The target, GTP diphosphokinase (possibly one domain of it): MNQWDLFLSPYHQAIDELKVKLKGIRKQFINEGKSSPIEFVTGRVKPVPSIIEKANTRGIAFDKLSEEMYDIAGLRLMCQFVDDIDVVVNMLKARRDFEVVEERDYIKDTKESGYRSYHVIIKYPIETLSGQKFILAEIQIRTLAMNFWATIEHTLRYKYSGDYPPEIRTRLERAAEAAFLLDEEMSEIREEIQEAQKYYTEQRSEKR

The starting nanobody: EVQLVESGGGLVQAGGSLRLSCVASGITSSIFLMAWYRQPPGNERDWVATIMGDSPGYADSVKGRFTVSRDNAKNTLYLQMNSLEPEDTATYYCWDILNRIWGQGTLVTVSS

Predicted structure:
């Protein structure tokens, strides 16, 4: 086992444990007869070449990686509805098994590129044979539409040297806005259906 | 059908205390997963505190000053607010997270 494998082992453990716990939230909502705010959970440990590249770009000393690089362990939570992101964030903040130490709301404060996501940094305790250790993990909470845009934009940027031409940047920003308008519309439609269902239920009760 | 009604807001001087209540009416045990939010005048709604069972979470700006609790027998969520500051001035809303239902809000004004 090389030095990187030893360093990353607790991060892999944290990802495995967190995926199980967060998938469990979905099941708990379904067992209560409620729609889950979480559609699915993915997670990964950042590849070593990507760790090295980010450390060099950000000026992070390699002996400070565990303290200064927050996304070595990364999870992504997918919501169907943008209004459910607050549900997920609330639950994460009230959990006893880890601490939320930072959050970034890129949905309200959209990045210049058009990127939208909600980021949460957690301090997660893992139990090892040498005792309890704390690792930092980043949880990205997105709708399917936000993830669609972000994944494709990432693919395009990876293959492109330099800044996008202004026209292309504008079109990408417009696509991100269209995705967000879709998210807002879908949340409004759900709310209207729920109100219509309440009215139908009240009409049946009054007819008894 | 669940309805949430907040109460306990009012005018208080800086350094004072208030206790907000959120009563869930209707036949439910849904107060297990609840939150308090606040909306300062002219601003967006901000998270204050969440309670999941007996496990609370707090915004940094209110830690040590605010306490969220619940009384299942009364279907009531509480927010005890101590050491109030003018920046705490807002309309406070309770949110039933599991049922996705908001209350109508109660106004808290903290004067200097």
């Amino acid at each position: 086992m090389n030095q990187w494998d030893l360093f990353l082992s607790p991060y892999h453990q944290a990802i495995d444990e967190l995926k199980v716990k967060l998938k469990g939230i979905r099941k708990q909502f379904i067992n209560e007869g409620k729609s889950s705010p979480i559609e699915f959970v993915t997670g990964r440990v950042k590849p070593v070449p990507s760790i090295i590249e980010k450390a060099n770009t950000r000026g992070i000393a390699f002996d400070k990686l565990s303290e200064e690089m927050y996304d070595i362990a990364g999870l992504r939570l997918m919501c169907q509805f943008v209004d459910d992101i607050d549900v997920v964030v609330n639950m994460l903040k009230a959990r006893r098994d880890f601490e939320v130490v930072e959050e970034r709301d890129y949905i309200k404060d959209t990045k210049e590129s058009g990127y939208r996501s909600y980021h949460v940094i957690i301090k997660y305790p893992i139990e090892t044979l040498s005792g309890q250790k704390f690792i930092l993990a980043e949880i990205q909470i997105r709708t399917l539409a936000m993830n669609f845009w972000a994944t494709i934009e990432h693919t395009l940027r990876y293959k492109y040297s330099g800044d996008y031409p202004p026209e292309i940047r504008t079109r990408l920003e417009r696509a991100a806005e269209a995705a967000f308008l879709l998210d807002e519309e879908m949340s409004e439609i759900r709310e209207e259906i729920q109100e219509a269902q309440k009215y139908y239920t009240e009409q049946r009760s009054e007819k008894r | 059908e669940v309805q949430l009604v907040e109460s306990g807001g009012g005018l208080v001087q800086a350094g004072g205390s208030l206790r907000l209540s959120c009563v869930a009416s209707g036949i439910t045990s849904s107060i297990f997963l609840m939150a308090w939010y606040r909306q300062p005048p002219g601003n967006e709604r901000d998270w204050v505190a969440t309670i999941m069972g007996d496990s609370p979470g707090y915004a940094d700006s209110v830690k040590g000053r605010f306490t969220v609790s619940r009384d299942n027998a009364k279907n009531t969520l509480y927010l005890q607010m101590n050491s109030l500051e003018p920046e705490d001035t807002a309309t406070y809303y309770c949110w039933d997270i599991l049922n996705r239902i908001w209350g109508q809000g109660t106004l808290v004004t903290v004067s200097s």

Both chains are numbered sequentially, without an antibody numbering scheme. The site is mostly helical. On the target, Val87, Asn90, Met91 and Ala94 form its middle, with acidic Asp84 and Asp86 at one end and basic Arg95 and Arg96 at the other; Phe29, Glu32, Lys34 and Ser35 make up an adjoining patch. The binder's CDR2 lies toward the basic end, while CDR3 reaches Val87, the aspartates and Lys34. Every structure and binding effect here, however believable, is computed and not measured.

Each trial alters the parent, the best design up to that point.

Q: Predict the direction in which A35D+G57A+N99A shifts affinity for the target.

A: Downward; predicted affinity drops steeply. In the parent, the binder's Ala35 grazes target Asn90, Gly57 grazes target Lys93 and Ala94, and Asn99 hydrogen-bonds to target Lys34. The variant has no reliable pose. Added charge, added bulk and a lost hydrogen-bond partner are all possible causes.

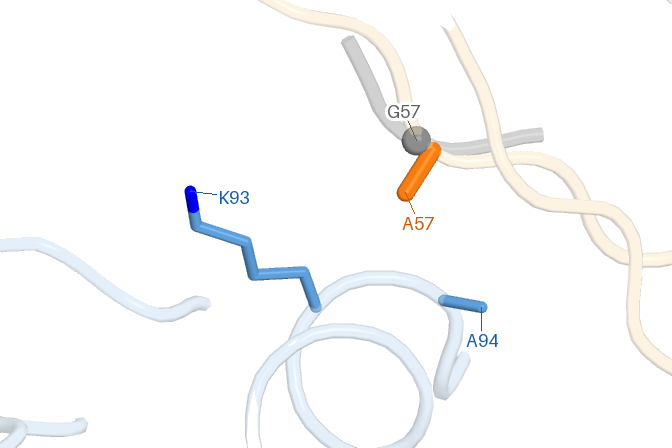
G57A beside target Lys93 and Ala94, with the old side chain gray, the new one orange and target residues blue. Only one of the repeated predictions is pictured each time, with dashes for its possible hydrogen bonds; the text goes by what most predictions agree on, which may be fewer bonds.

Q: Would you kindly say whether G57M is predicted to improve on the parent?

A: No, it is a large step backward. The binder's Gly57, in CDR2, only brushes target Lys93 and Ala94, yet methionine there leaves the complex without a dependable pose. Perhaps a side chain has no room, or the backbone needs a shape that glycine adopts most easily.

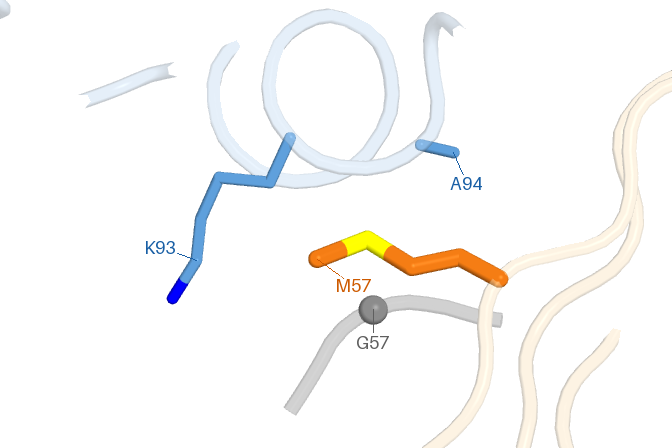
G57M with target Lys93 and Ala94.

Q: Is it true that D54E+L98D would leave binding unaffected?

A: No, predicted binding falls. The binder's Glu54 gains a backbone hydrogen bond with target Arg96, and Asp98 trades leucine's packing on target Phe29 for a salt bridge with Lys34. Despite further gains elsewhere, the binder's Asn99 lets go of target Lys34 and Arg100 loses its hydrogen bonds to target Ser35. The new salt bridge may come at the expense of its CDR3 neighbors.

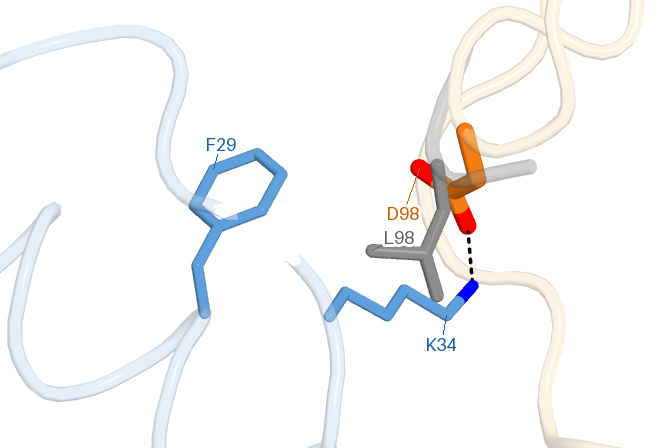
L98D with target Phe29 and Lys34.

Q: Which way does L33G+S55Y+P56L shift affinity?

A: Sharply downward, by prediction. The parent's Leu33 rests on target Met91, its Ser55 hydrogen-bonds to the backbone of target Ala94 and packs against Arg96, and its Pro56 skims Ala94. No convincing pose remains. The replacements remove hydrophobic surface from CDR1 and add bulk to CDR2, and either could matter.

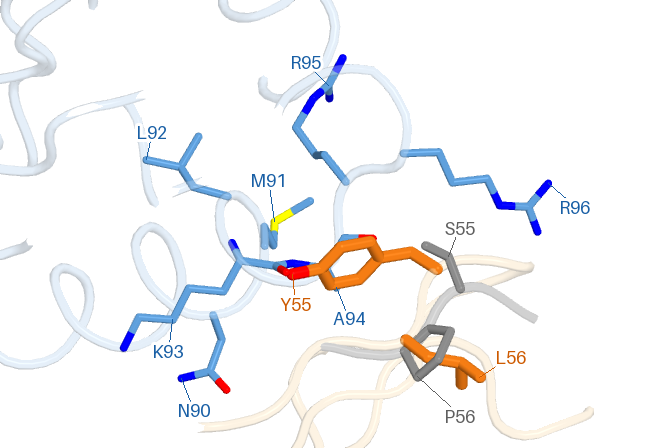
S55Y and P56L overlaid on the parent's pose, along target Asn90 to Arg96.

Q: Is T50Q+M52I+G57I predicted to be an improvement?

A: No, a major setback. The parent's Thr50 hydrogen-bonds to target Asn90 and packs there and on Ala94, while Met52 lies against target Ala94 and Arg95. The variant cannot be placed with confidence. It again puts a side chain on binder position 57, so this result need not reflect on the other replacements.

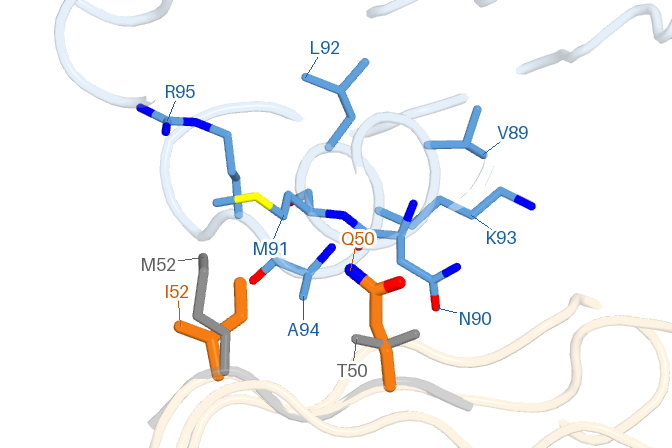
M52I and T50Q overlaid on the parent's pose, along target Val89 to Arg95.

Q: Would M52W leave binding as it is?

A: No, predicted binding rises, and this variant becomes the parent. The binder's Trp52 keeps target Arg95 and exchanges Ala94 for Ile25 and Met91. Packing grows elsewhere too, although the binder's Tyr37, Trp47 and Thr50 lose their hydrogen bonds to target Asn90. In this setting, the broader hydrophobic contact seems to outweigh those losses.

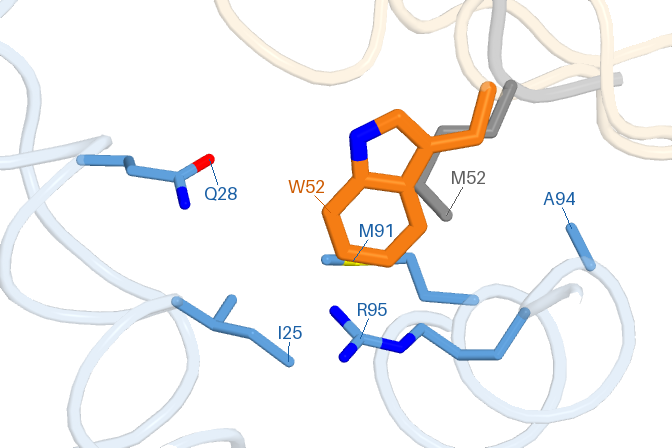
M52W among target Ile25, Gln28, Met91, Ala94 and Arg95.

Q: Predict how D54Q+L98Y moves affinity.

A: Downward; affinity likely drops. The binder's Gln54 loses aspartate's faint contact with target Arg96. Tyr98 keeps target Phe29 and hydrogen-bonds to Ser35, but gives up leucine's packing on Glu32 and Lys34. The binder shifts, and its Trp95 leaves target Val87. The larger ring may be accommodated only by disturbing the fit elsewhere.

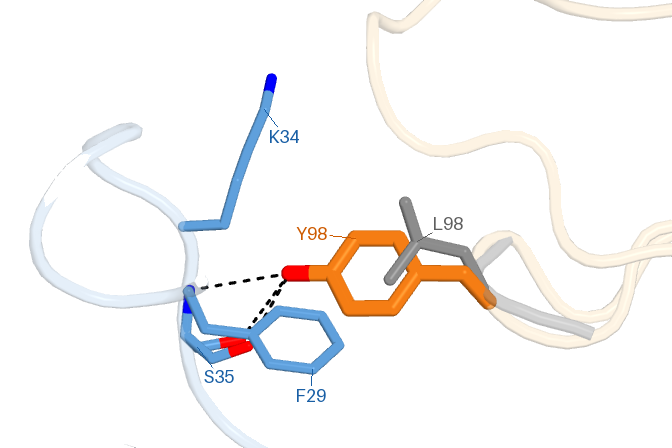
L98Y with target Phe29, Lys34 and Ser35, the parent overlaid on the new pose.

Q: Could you tell me whether W95E+L98V is expected to beat the parent?

A: No, it falls far behind. The binder's Trp95 packs on target Val87, whereas Glu95 loses that contact and brings a negative charge near target Asp86. Val98 retains only target Phe29, and the pose moves. Charge repulsion and lost packing are plausible causes, though the replacements are not separated.

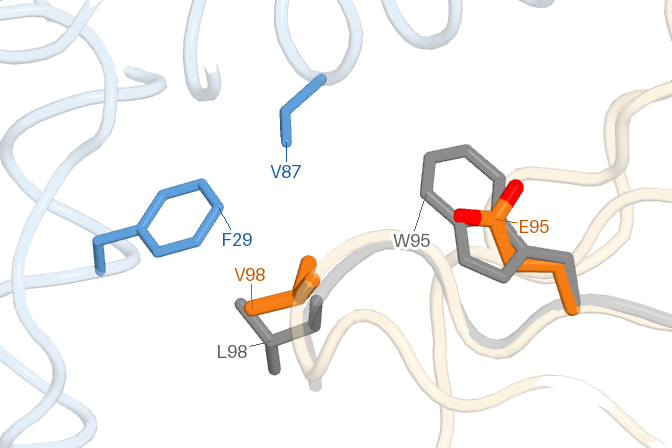
L98V and W95E with target Phe29 and Val87, the parent overlaid on the new pose.

Q: Is it true that I97A+L98A+N99D would make no difference to binding?

A: No, binding is predicted to strengthen, and all three replacements are carried forward. Binder position 97 moves from target Met91 to Val87, and Ala98 keeps only a light touch on target Phe29 and Lys34. Asp99 forms a salt bridge with target Lys34 in place of asparagine's hydrogen bond. The binder also gains hydrogen bonds from Ser30 to target Glu32 and Tyr37 to target Asn90, and a salt bridge from Glu44 to target Lys108. A slimmer CDR3 with a well-placed acid may seat better, but the credit belongs to the set.

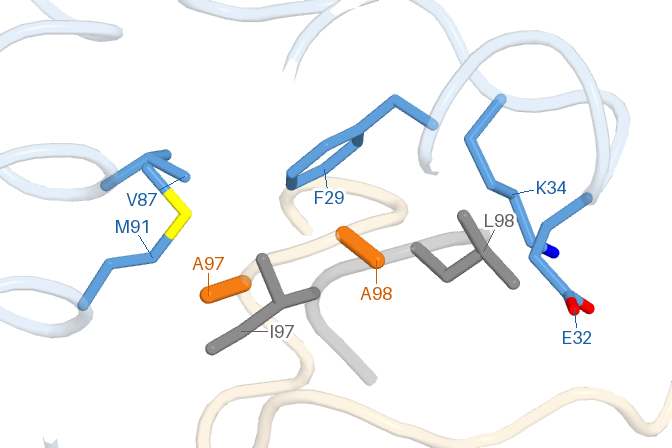
L98A and I97A with target Phe29, Glu32, Lys34, Val87 and Met91.

Q: In which direction does T50D push affinity?

A: Downward; the predicted loss is large. The parent's Thr50 hydrogen-bonds to target Asn90 and packs against it and Ala94. With aspartate, no trustworthy pose emerges. This snug spot probably suits a small, neutral side chain, since a carboxylate is costly to strip of water.

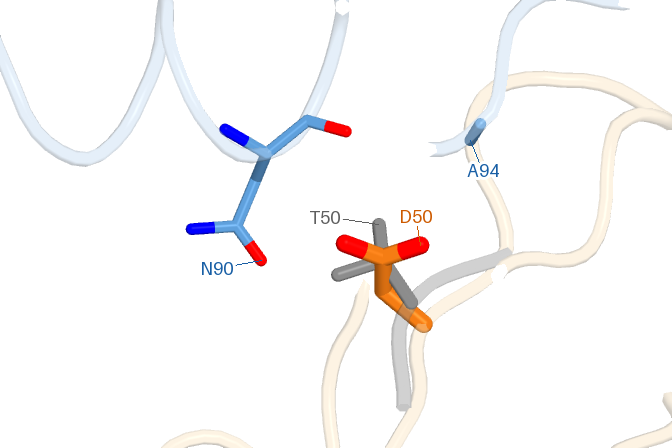
T50D overlaid on the parent's pose, with target Asn90 and Ala94.

Q: Would you say D54L+W95F+R100Y is predicted to improve on the parent?

A: No, it is much worse. The parent's Asp54 forms a salt bridge with target Arg96, and Trp95 covers target Asp86, Val87 and Asn90. Its Arg100 pairs with target Asp84 and hydrogen-bonds to the Ser35 backbone, despite the like charge of target Arg190 nearby. The variant has no settled pose, possibly because it removes charged partners at both ends of the site.

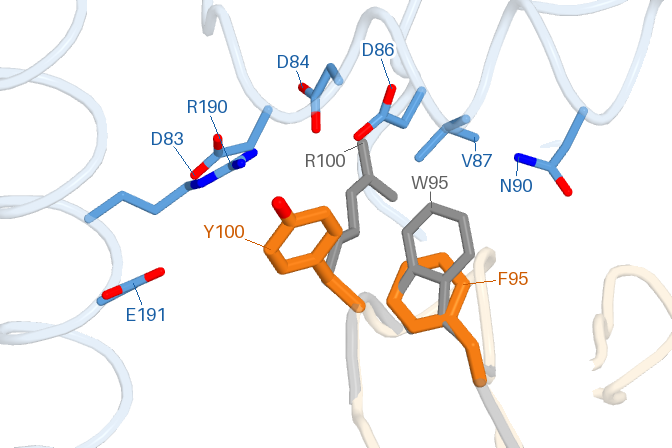
R100Y and W95F overlaid on the parent's pose, near target Asp84, Asp86, Val87, Asn90 and Arg190.

Q: Is it true that W95Y would leave binding unaffected?

A: Yes, predicted binding is essentially unchanged, and the parent stays. The binder's Tyr95 hydrogen-bonds to target Asp86 in place of tryptophan's broad packing. The binder's Leu33 and Ala97 now pack on target Asn90, while Trp47 loses its hydrogen bond there and Asp54 its salt bridge with target Arg96. Gains and losses appear to cancel.

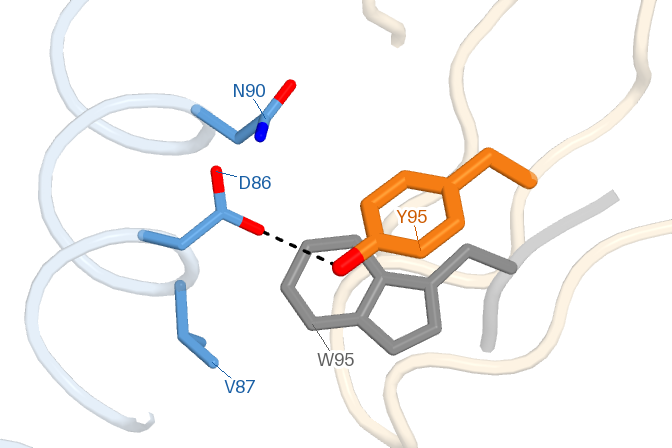
W95Y with target Asp86, Val87 and Asn90.

Q: Predict the effect of A35Y+T50D on affinity.

A: Strongly downward; affinity likely drops a long way. The parent's Ala35 and Thr50 both face target Asn90, the alanine only just reaching it, and the variant yields no credible pose. Since T50D does this alone, we learn little about tyrosine at binder position 35.

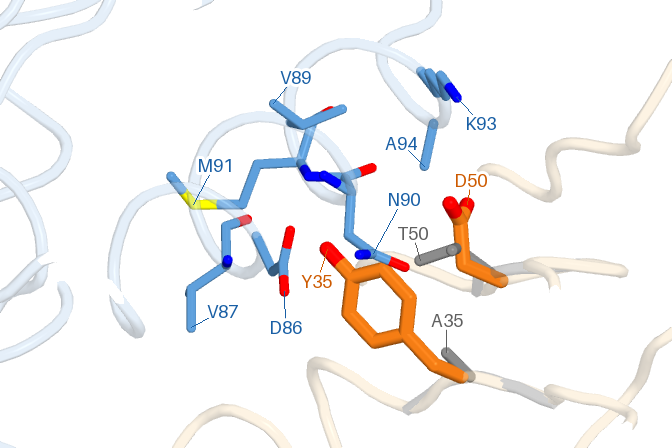
T50D and A35Y overlaid on the parent's pose, near target Val87, Asn90, Met91 and Ala94.

Q: Kindly tell me, is T28L+S55G predicted to be an improvement?

A: No, a long step backward. The binder's Thr28 only grazes target Lys34, and Leu28 makes no lasting contact. Gly55 gives up serine's hydrogen bonds to target Arg96 and the Ala94 backbone, and neighboring Asp54 loses its salt bridge with that arginine. A loosened CDR2 is the likelier explanation, though T28L may contribute.

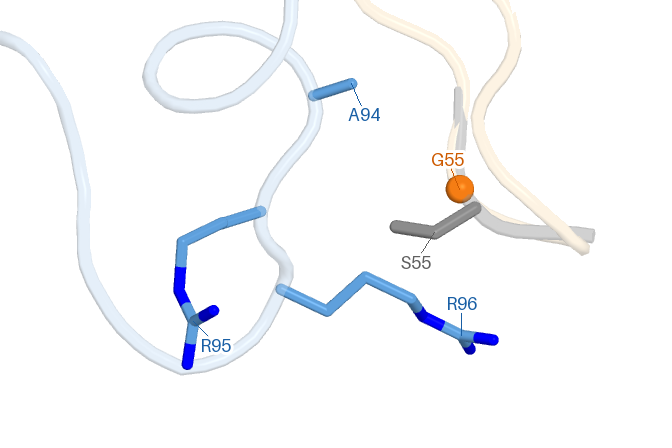
S55G with target Ala94, Arg95 and Arg96.

Q: Would binding be unaffected by W52M+D99E?

A: No, modelled binding rises, and the variant becomes the parent. The binder's restored Met52 leaves target Ile25, keeps Met91 and Arg95, and regains Ala94. Glu99 preserves the salt bridge with target Lys34 without aspartate's packing against it. These contacts do not clearly explain the gain. Glutamate's longer reach may help, or methionine may fit better now that CDR3 has changed.

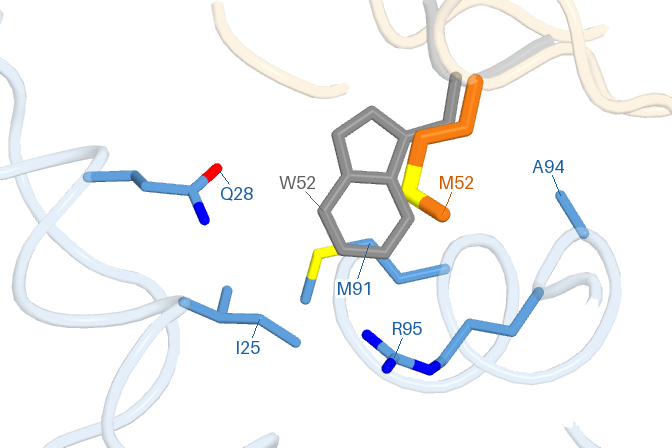
W52M among target Ile25, Gln28, Met91, Ala94 and Arg95.

Q: Which direction does affinity take with I31P+A97F?

A: Downward, and steeply so in the prediction. The parent's Ile31 packs on target Phe29 and Glu32, and Ala97 sits against target Val87. The variant's placement is unreliable. Proline could distort CDR1, and phenylalanine could crowd a space where alanine and isoleucine both fit.

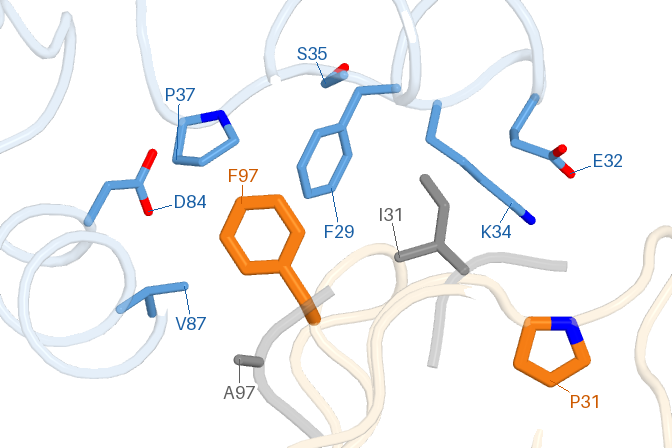
A97F and I31P near target Phe29, Glu32, Lys34 and Val87.

Q: Would you kindly say whether S55I+R100H is expected to improve on the parent?

A: No, it is far worse. Isoleucine lacks the hydroxyl of the binder's Ser55, which hydrogen-bonds to the backbone of target Ala94. Histidine is shorter than the binder's Arg100 and mostly neutral, making it a poor substitute beside target Asp84 and Ser35. No firm pose is found, and either replacement could be responsible.

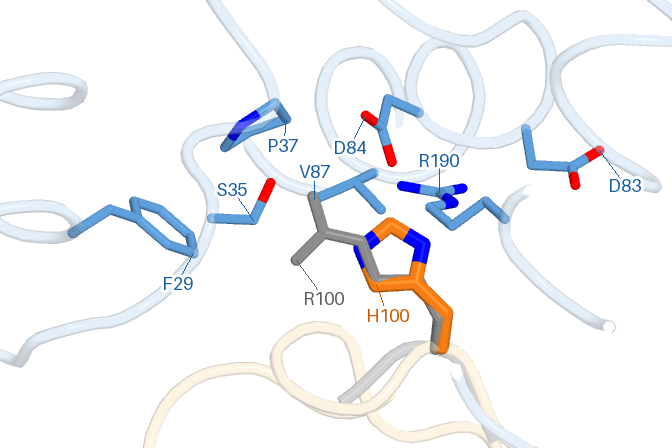
R100H overlaid on the parent's pose, near target Ser35, Asp84, Val87 and Arg190.

The best design overall comes from trial 15: EVQLVESGGGLVQAGGSLRLSCVASGITSSIFLMAWYRQPPGNERDWVATIMGDSPGYADSVKGRFTVSRDNAKNTLYLQMNSLEPEDTATYYCWDAAERIWGQGTLVTVSS

It differs from the start by I97A+L98A+N99E, has a confidently modelled interface, and is predicted to bind far better.

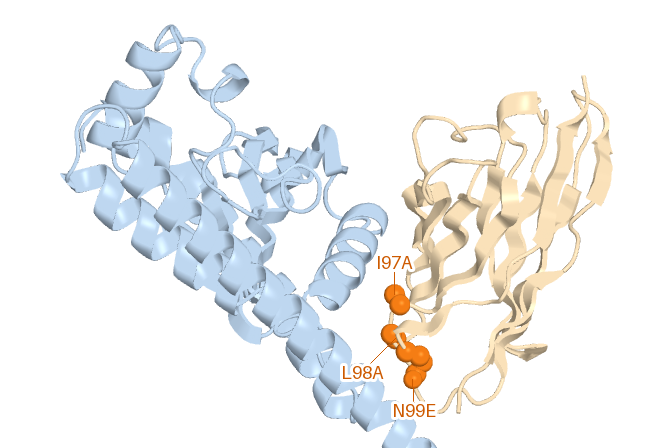
The final complex, target pale blue and binder pale orange, with side chains that differ from the start as orange spheres.

So what does this target want? At the middle of the site, the predictions favor neutral hydrogen-bond partners for target Asn90, supplied by the binder's Tyr37, Trp47 and Thr50. They favor a hydrophobic side chain at binder position 52, methionine or tryptophan, against target Met91 and Arg95, and tryptophan or tyrosine at 95 beside target Asp86. In CDR3 they favor, as a combination, small residues at 97 and 98 and an acid at 99 facing target Lys34.

They also favor keeping the binder's Ser55 against target Ala94 and its Arg100 against target Asp84, although neither is changed in isolation. The clearest things to avoid are aspartate at binder position 50 and bulk in place of Gly57. An acid at 95 or 98, or a large ring at 97 or 98, also accompanies weaker predicted binding, though always alongside other replacements.